A tryptophan, flanked by a phenylalanine and a histidine, lay on the largely helical surface where a 63-residue minibinder was modelled against VirS, an HTH-type transcriptional regulator from Microbulbifer. Every structure here, and every gain, loss or tie in binding, was computed rather than measured.

Target sequence: MNQIQPDQDSLSEDKPLQQARLSGDPNILDQLLAPPEATSFGIAARVIDVLEQRIGKASLAIRPVASDLSMSTRTLQRRLQEHNLSFAALRDHVRFRHAVHFLKDTALSVDGISRILDFSDRTSFTSAFKRWTGMSPTGYRRQVRQRF

Starting binder: SAREGAYFQLTYLSEILEVRLEIIRDQAARSGDLEKARREIERQYREFPEEARRIIEAAIAAE

Computed backbone of the complex, before any changes:
Amino acid sequence: MNQIQPDQDSLSEDKPLQQARLSGDPNILDQLLAPPEATSFGIAARVIDVLEQRIGKASLAIRPVASDLSMSTRTLQRRLQEHNLSFAALRDHVRFRHAVHFLKDTALSVDGISRILDFSDRTSFTSAFKRWTGMSPTGYRRQVRQRF
Amino acid sequence: SAREGAYFQLTYLSEILEVRLEIIRDQAARSGDLEKARREIERQYREFPEEARRIIEAAIAAE
């Protein structure tokens, strides 16, 4: 059988349920995949917004981000832990989204992307991207740009 | 709540899976090696539910 998968360009960004429907437990997944109430992710959404504003402009370290939110690092970590989240996971999510965008849609070098996303060096970025996708940043860029 | 945290984590995991499947699809189209694509897809279907279960179990335990 053809293993044709949905074209990513045709998928809605507002429908994560399609992406997780392979997980198996429908009742819990339906509850967890329902969009939260407006502002219900207040602290997580605020952290993500600060990270988005800082990309390419300033450090993504927890201390400056906590300072932008008028919190100590301990307070920020505690608030995130109340939601079973960590700062590192939120930052890596934002980094991942932007890494994919920069590799597909811009001429930024891999070194440049690493700096924009505030990795300590190119090797750290390359390792993270391989861990996420199984492919190096350079390999991924080559593949997506030679498509069709 | 732990539920809200799990929603974010599952969304992140799903976004990663989409890129991995994109890579597999593109490689299969280029190479024609459908057996390699089948093995790689089977690995994703094994790994994704295991990680998703871990996220969900952590949220249940935190309630």

That tryptophan was target W132. The binder's first helix ran past it, from target F41 and H83 at one end to Y140 and Q143 at the other, while the second helix met target I28 and L29.

Flagging F8V: predicted binding was indistinguishable from that of the starting design. The first-helix phenylalanine had rested against target I48, L85, L90 and H93, whereas the shorter valine reached only L85. The contacts did not explain why so much packing could be spared. The starting sequence remained the working design.

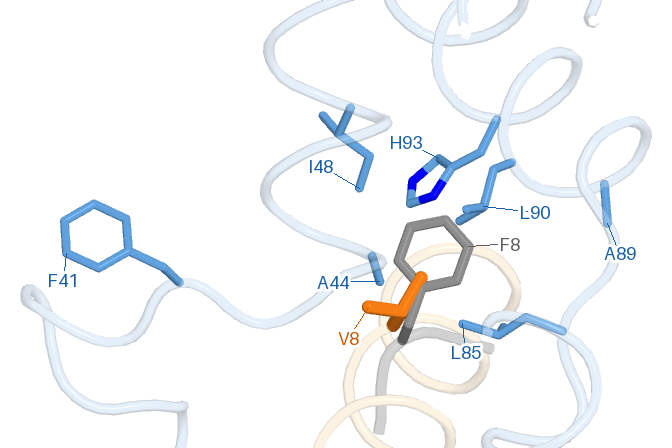
Binder F8V, old side chain gray and new orange, among target residues in blue, including I48, L85, L90 and H93. Dashes in these pictures mark polar contacts in a single prediction; the text counts only contacts that most of the models share.

D26L/Q27E/A29L on the binder: computed binding flat against the working design. Late in the first helix, L26 kept the contact with target Q143 and added V144 and F148, and L29 also reached F148. E27 formed a hydrogen bond to Q143 as the backbone of binder I23 lost its own. The added hydrophobic contact brought no net benefit, and the mutant was dropped.

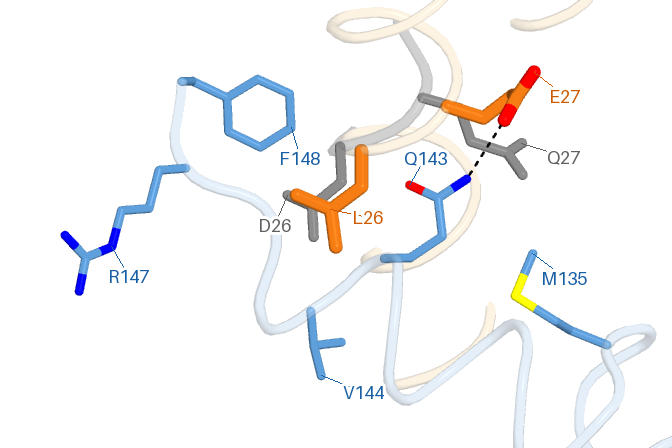
Binder D26L and Q27E beside target Q143, V144, R147 and F148.

The binder bearing A52Y was predicted to perform like the working design. The second-helix alanine had no lasting contact with the target, and even tyrosine only grazed target L33. The binder shifted, its Y7 gaining target A34 and its E4 losing target F41. Alanine stayed.

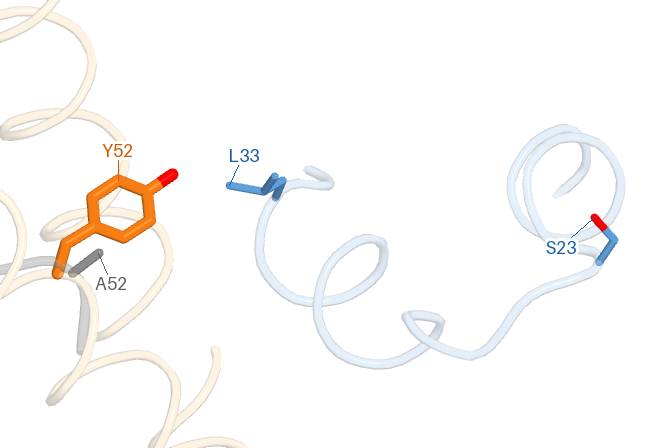
Binder A52Y with target S23 and L33.

Flagging E4V: probably tighter than the working design, as modelled. Near the start of the first helix, glutamate had lain against target S40 and F41 and hydrogen-bonded to H83. Valine gave up that bond and sat against both F41 and H83. A small nonpolar side chain plausibly suited these rings better than a carboxylate, which is costly to withdraw from water. E4V was carried forward.

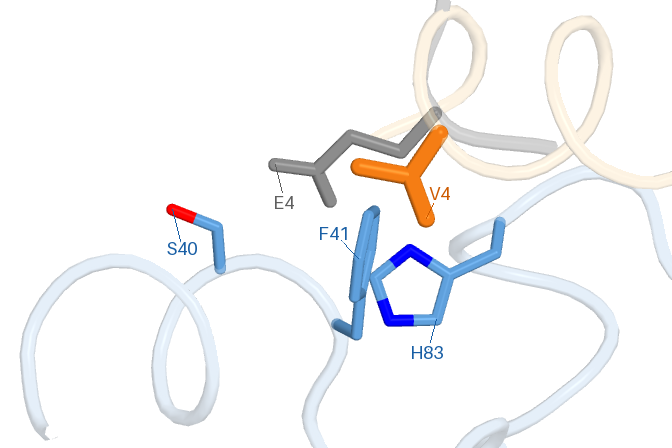
Binder E4V with target S40, F41 and H83.

Q9L on the binder: no appreciable change in predicted binding. The first-helix glutamine had hydrogen-bonded to the backbone of target N84, while leucine found no regular partner. The binder repositioned, gaining a hydrogen bond from its Q27 to target Q143 and exchanging some packing, which may have offset the loss. Q9 was retained.

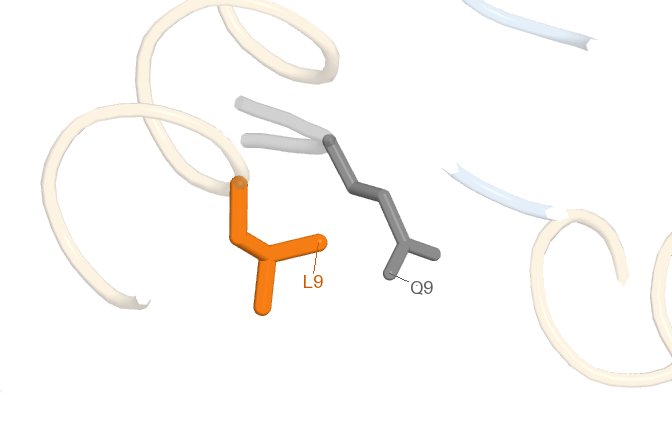
Binder Q9L, the old binder overlaid on the new pose, with no target residue near enough to draw.

The binder bearing S1K/R20V fell far short of the working design in predicted binding. Position 1 kept its backbone hydrogen bond to target H83. Along the first helix, R20 had hydrogen-bonded to the backbone of target R131 and W132, and valine, with no side-chain donor, preserved only the contact with T133. Suspicion fell on R20V, although this rejected mutant did not isolate it.

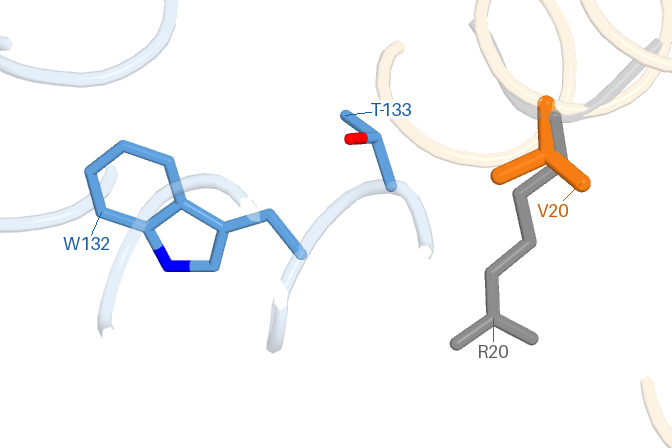
Binder R20V near target W132 and T133, the old binder overlaid on the new pose.

Flagging R20H: expected to bind far more loosely than the working design. Histidine still touched target T133 and bonded to the W132 backbone, but the bond to R131 was gone. Binder I16 also lost target W132, and binder V19 lost target V100. This single substitution suggested that the site needed arginine's reach and multiple donors, which neither histidine nor valine supplied. R20 stayed.

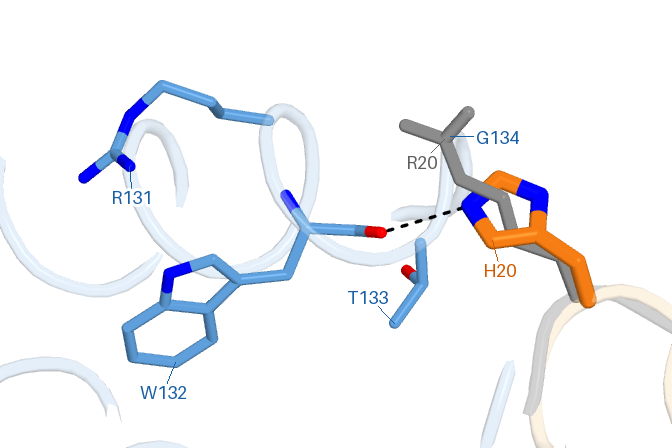
Binder R20H with target R131, W132, T133 and G134.

Y12F/R30E/R53E on the binder: computed binding up on the working design. Without the tyrosine hydroxyl, F12 on the first helix lost a hydrogen bond to target W132 but nestled against W132 and F96, while keeping D92 and H93. E30 gave up a hydrogen bond to target Q146, and position 53 had no persistent contact before or after. Better aromatic packing was a reasonable explanation, though the charge reversals could also have contributed. All three substitutions were adopted.

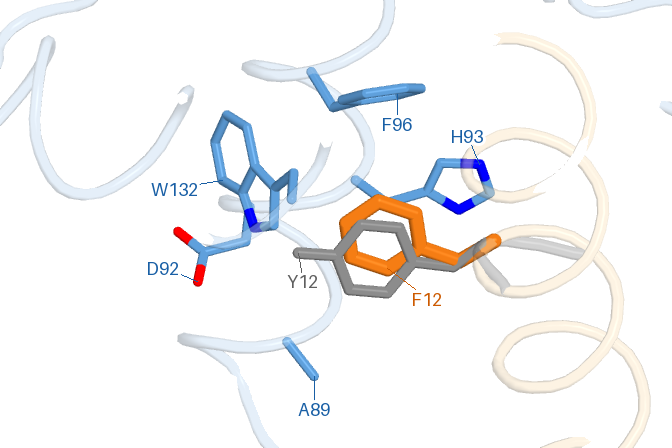
Binder Y12F among target D92, H93, F96 and W132, the old binder overlaid on the new pose.

The binder bearing Y7H/P49R outperformed the working design in the predictions. Y7 had leaned on target F41, whereas histidine hydrogen-bonded to the backbone of target L32 and touched L33 and P36. In the second helix, R49 reached target A20 and L22, which proline had not. The pose shifted, bringing binder L10 against target L29 and L32. Removing a proline may also have steadied the helix, but neither substitution could be credited alone. Both were kept.

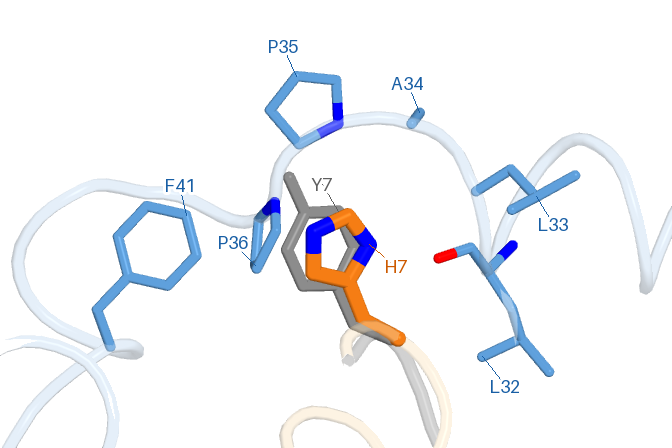
Binder Y7H near target L32, L33, P36 and F41, the old binder overlaid on the new pose.

Flagging F12I: predicted to be much looser than the working design. The ring had contacted target D92, H93, F96 and W132, while isoleucine held only H93, and binder E15 lost its hydrogen bond to that histidine. Hydrophobicity alone appeared insufficient where a broad, flat ring had bridged the target's aromatics. F12 was retained.

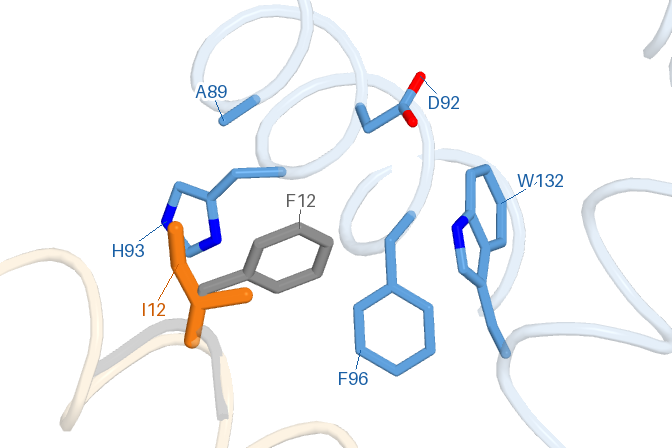
Binder F12I with target D92, H93, F96 and W132.

E15R/I23V/I60V on the binder: modelled binding sharply down. In the middle of the first helix, E15 had made a salt bridge with target R97 and a hydrogen bond to H93. Arginine lost both and set a positive charge beside R97. V23 kept target M135 and Y140 but lost T133, and position 60 still only brushed target I28. Binder E22 also lost its salt bridge to target R147. The charge reversal seemed the likeliest cause, though it was not tested alone. The mutant was discarded.

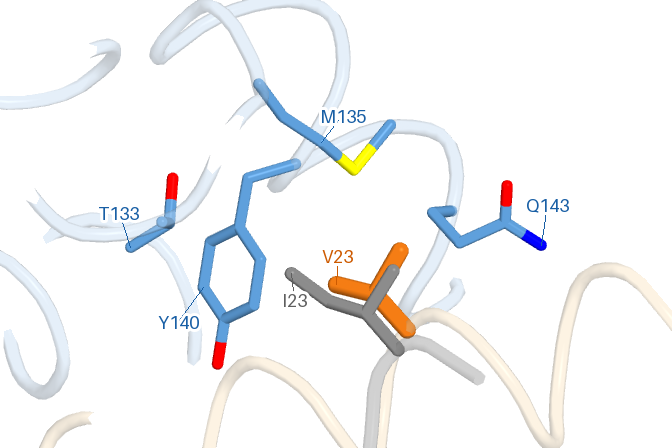
Binder I23V with target T133, M135, Y140 and Q143.

The binder bearing F12I/F48W was computed to underperform the working design by a wide margin. I12 again touched only target H93. On the second helix, tryptophan lost the contacts that F48 had made with target L17 and A20. Because F12I had been so damaging alone, any separate cost of F48W remained unknown. Neither was kept.

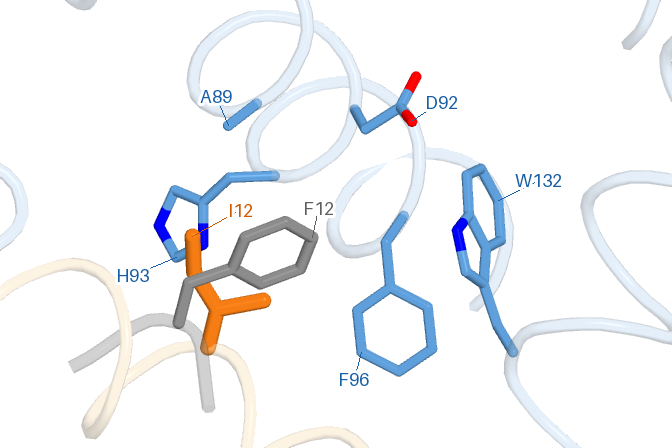
Binder F12I in the double mutant, with target A89, D92, H93, F96 and W132.

Flagging E30R/I56V: probably level with the working design in predicted affinity. The restored arginine hydrogen-bonded to the backbone of target Q143, where glutamate had merely skimmed Q146. On the second helix, V56 kept target L32 and traded I28 for L22. The tie hinted that the charge at position 30 mattered little, unless the substitutions cancelled. The working design stood.

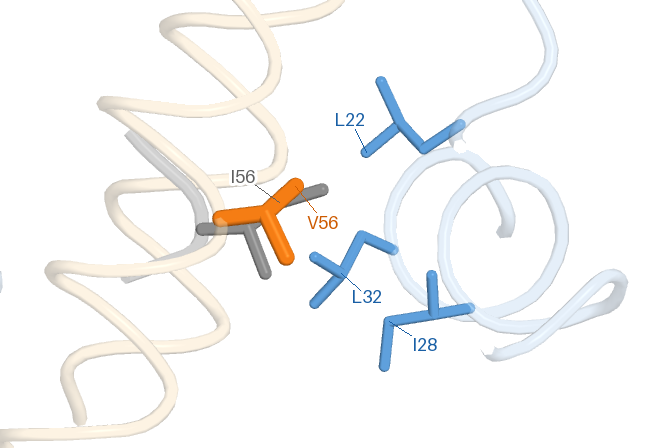
Binder I56V with target L22, I28 and L32.

A58T on the binder: expected binding unchanged. Alanine and threonine alike made only glancing contact with target N84, so this second-helix position apparently offered the added hydroxyl little to engage. The substitution was not carried forward.

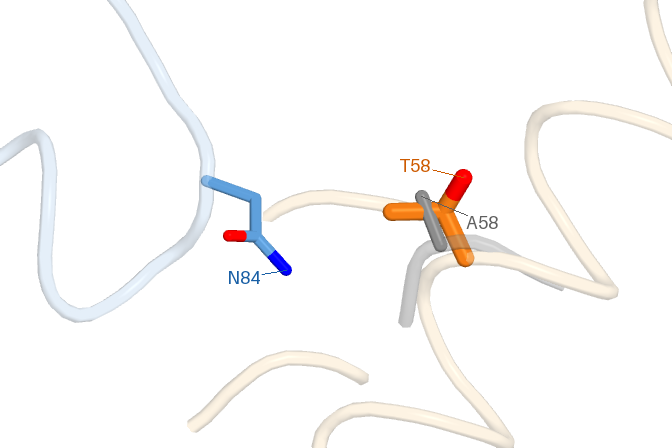
Binder A58T beside target N84.

The binder bearing H7Y/E15D/Y45L roughly matched the working design in computed binding. Tyrosine lost the hydrogen bond to the target L32 backbone and lay against P35, P36 and F41. The shorter D15 preserved the bond to target H93 and the salt bridge with R97, consistent with charge mattering more than length there. L45 lost the second-helix contacts with target P16, Q19 and A20. The contacts did not fully explain the tie, and the mutant was set aside.

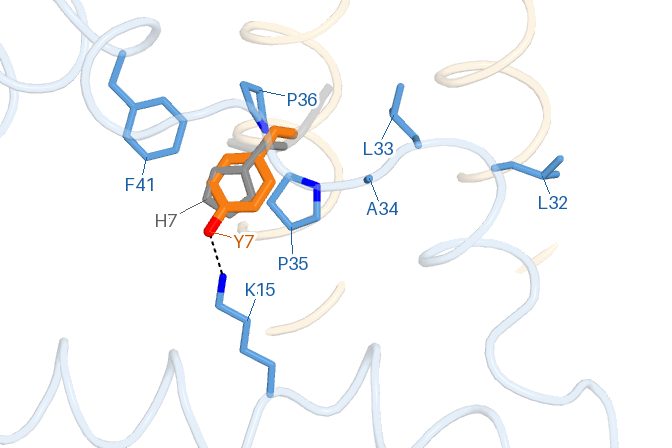
Binder H7Y with target L32, L33, P35, P36 and F41.

Flagging F8M/R20L/Q27Y: predicted to be far looser than the working design. Beforehand, F8 had occupied the hydrophobic patch of target F41, A44, I48, L85 and L90, R20 had bonded to the target backbone, and Q27 had hardly met the target. The mutant could not be placed reliably, so its contacts were unknown. Losing R20 fitted the earlier results at that position, though the other substitutions could have shared the blame. None was adopted.

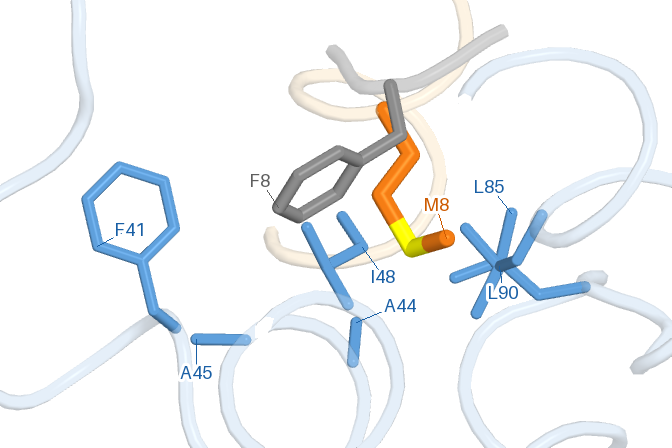
Binder F8M near target F41, I48, L85 and L90, the mutant overlaid on the earlier design's pose.

R3G on the binder: predicted binding flat against the working design. Arginine, at the start of the first helix, had rested on target L32. Glycine scarcely reached it, and binder V4 lost target S40. These peripheral contacts appeared dispensable, but with nothing gained, R3 stayed.

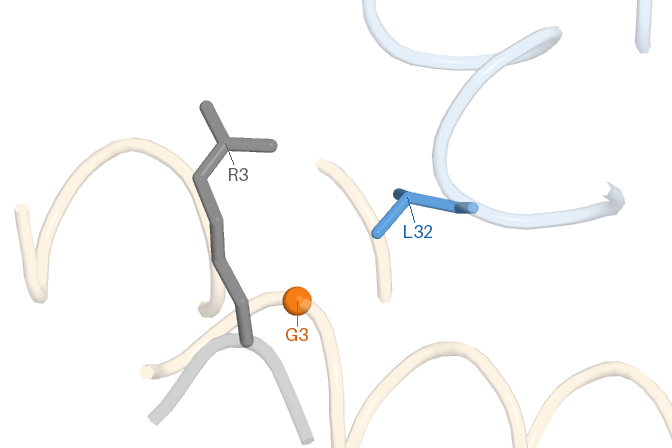
Binder R3G beside target L32.

The best design overall carried E4V/Y7H/Y12F/R30E/P49R/R53E. It was predicted to bind far better than the starting binder, and its interface was modelled with confidence.

Final binder: SARVGAHFQLTFLSEILEVRLEIIRDQAAESGDLEKARREIERQYREFREEAERIIEAAIAAE

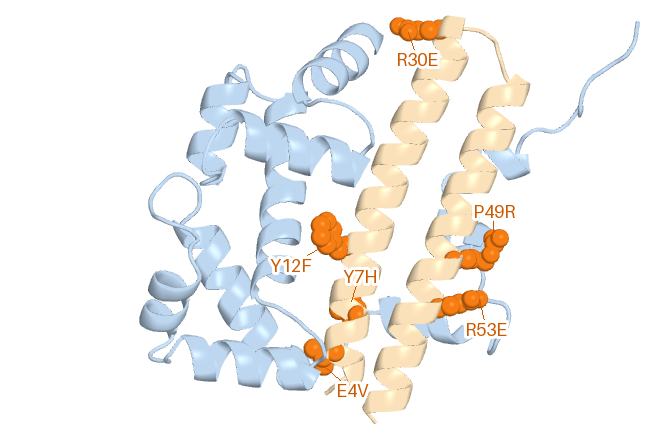
The final complex, target pale blue and binder pale orange, with side chains that differ from the start as orange spheres.

The predictions favored a long first helix that matched the target's alternating hydrophobic and polar patches. Binder position 12 did best with an aromatic ring against target H93, F96 and W132, and position 20 with arginine reaching the backbone of target R131 and W132. Position 15 appeared to want an acid facing target H93 and R97, and position 4 preferred valine to glutamate. Binder H7 and R49 were favored as a pair, engaging the target's N-terminal region. Binder I16, V19 and I23 supplied nonpolar packing and E22 paired with target K104 and R147, though none of these was tested alone.

The predictions argued against isoleucine at 12, shorter replacements for R20 and, less certainly, a positive charge at 15. Extra hydrophobic bulk at 26, 29 or 52 earned nothing, while trimming 3 or 8 was tolerated. What they favored most clearly was keeping the aromatic packing and backbone hydrogen bonds around target W132.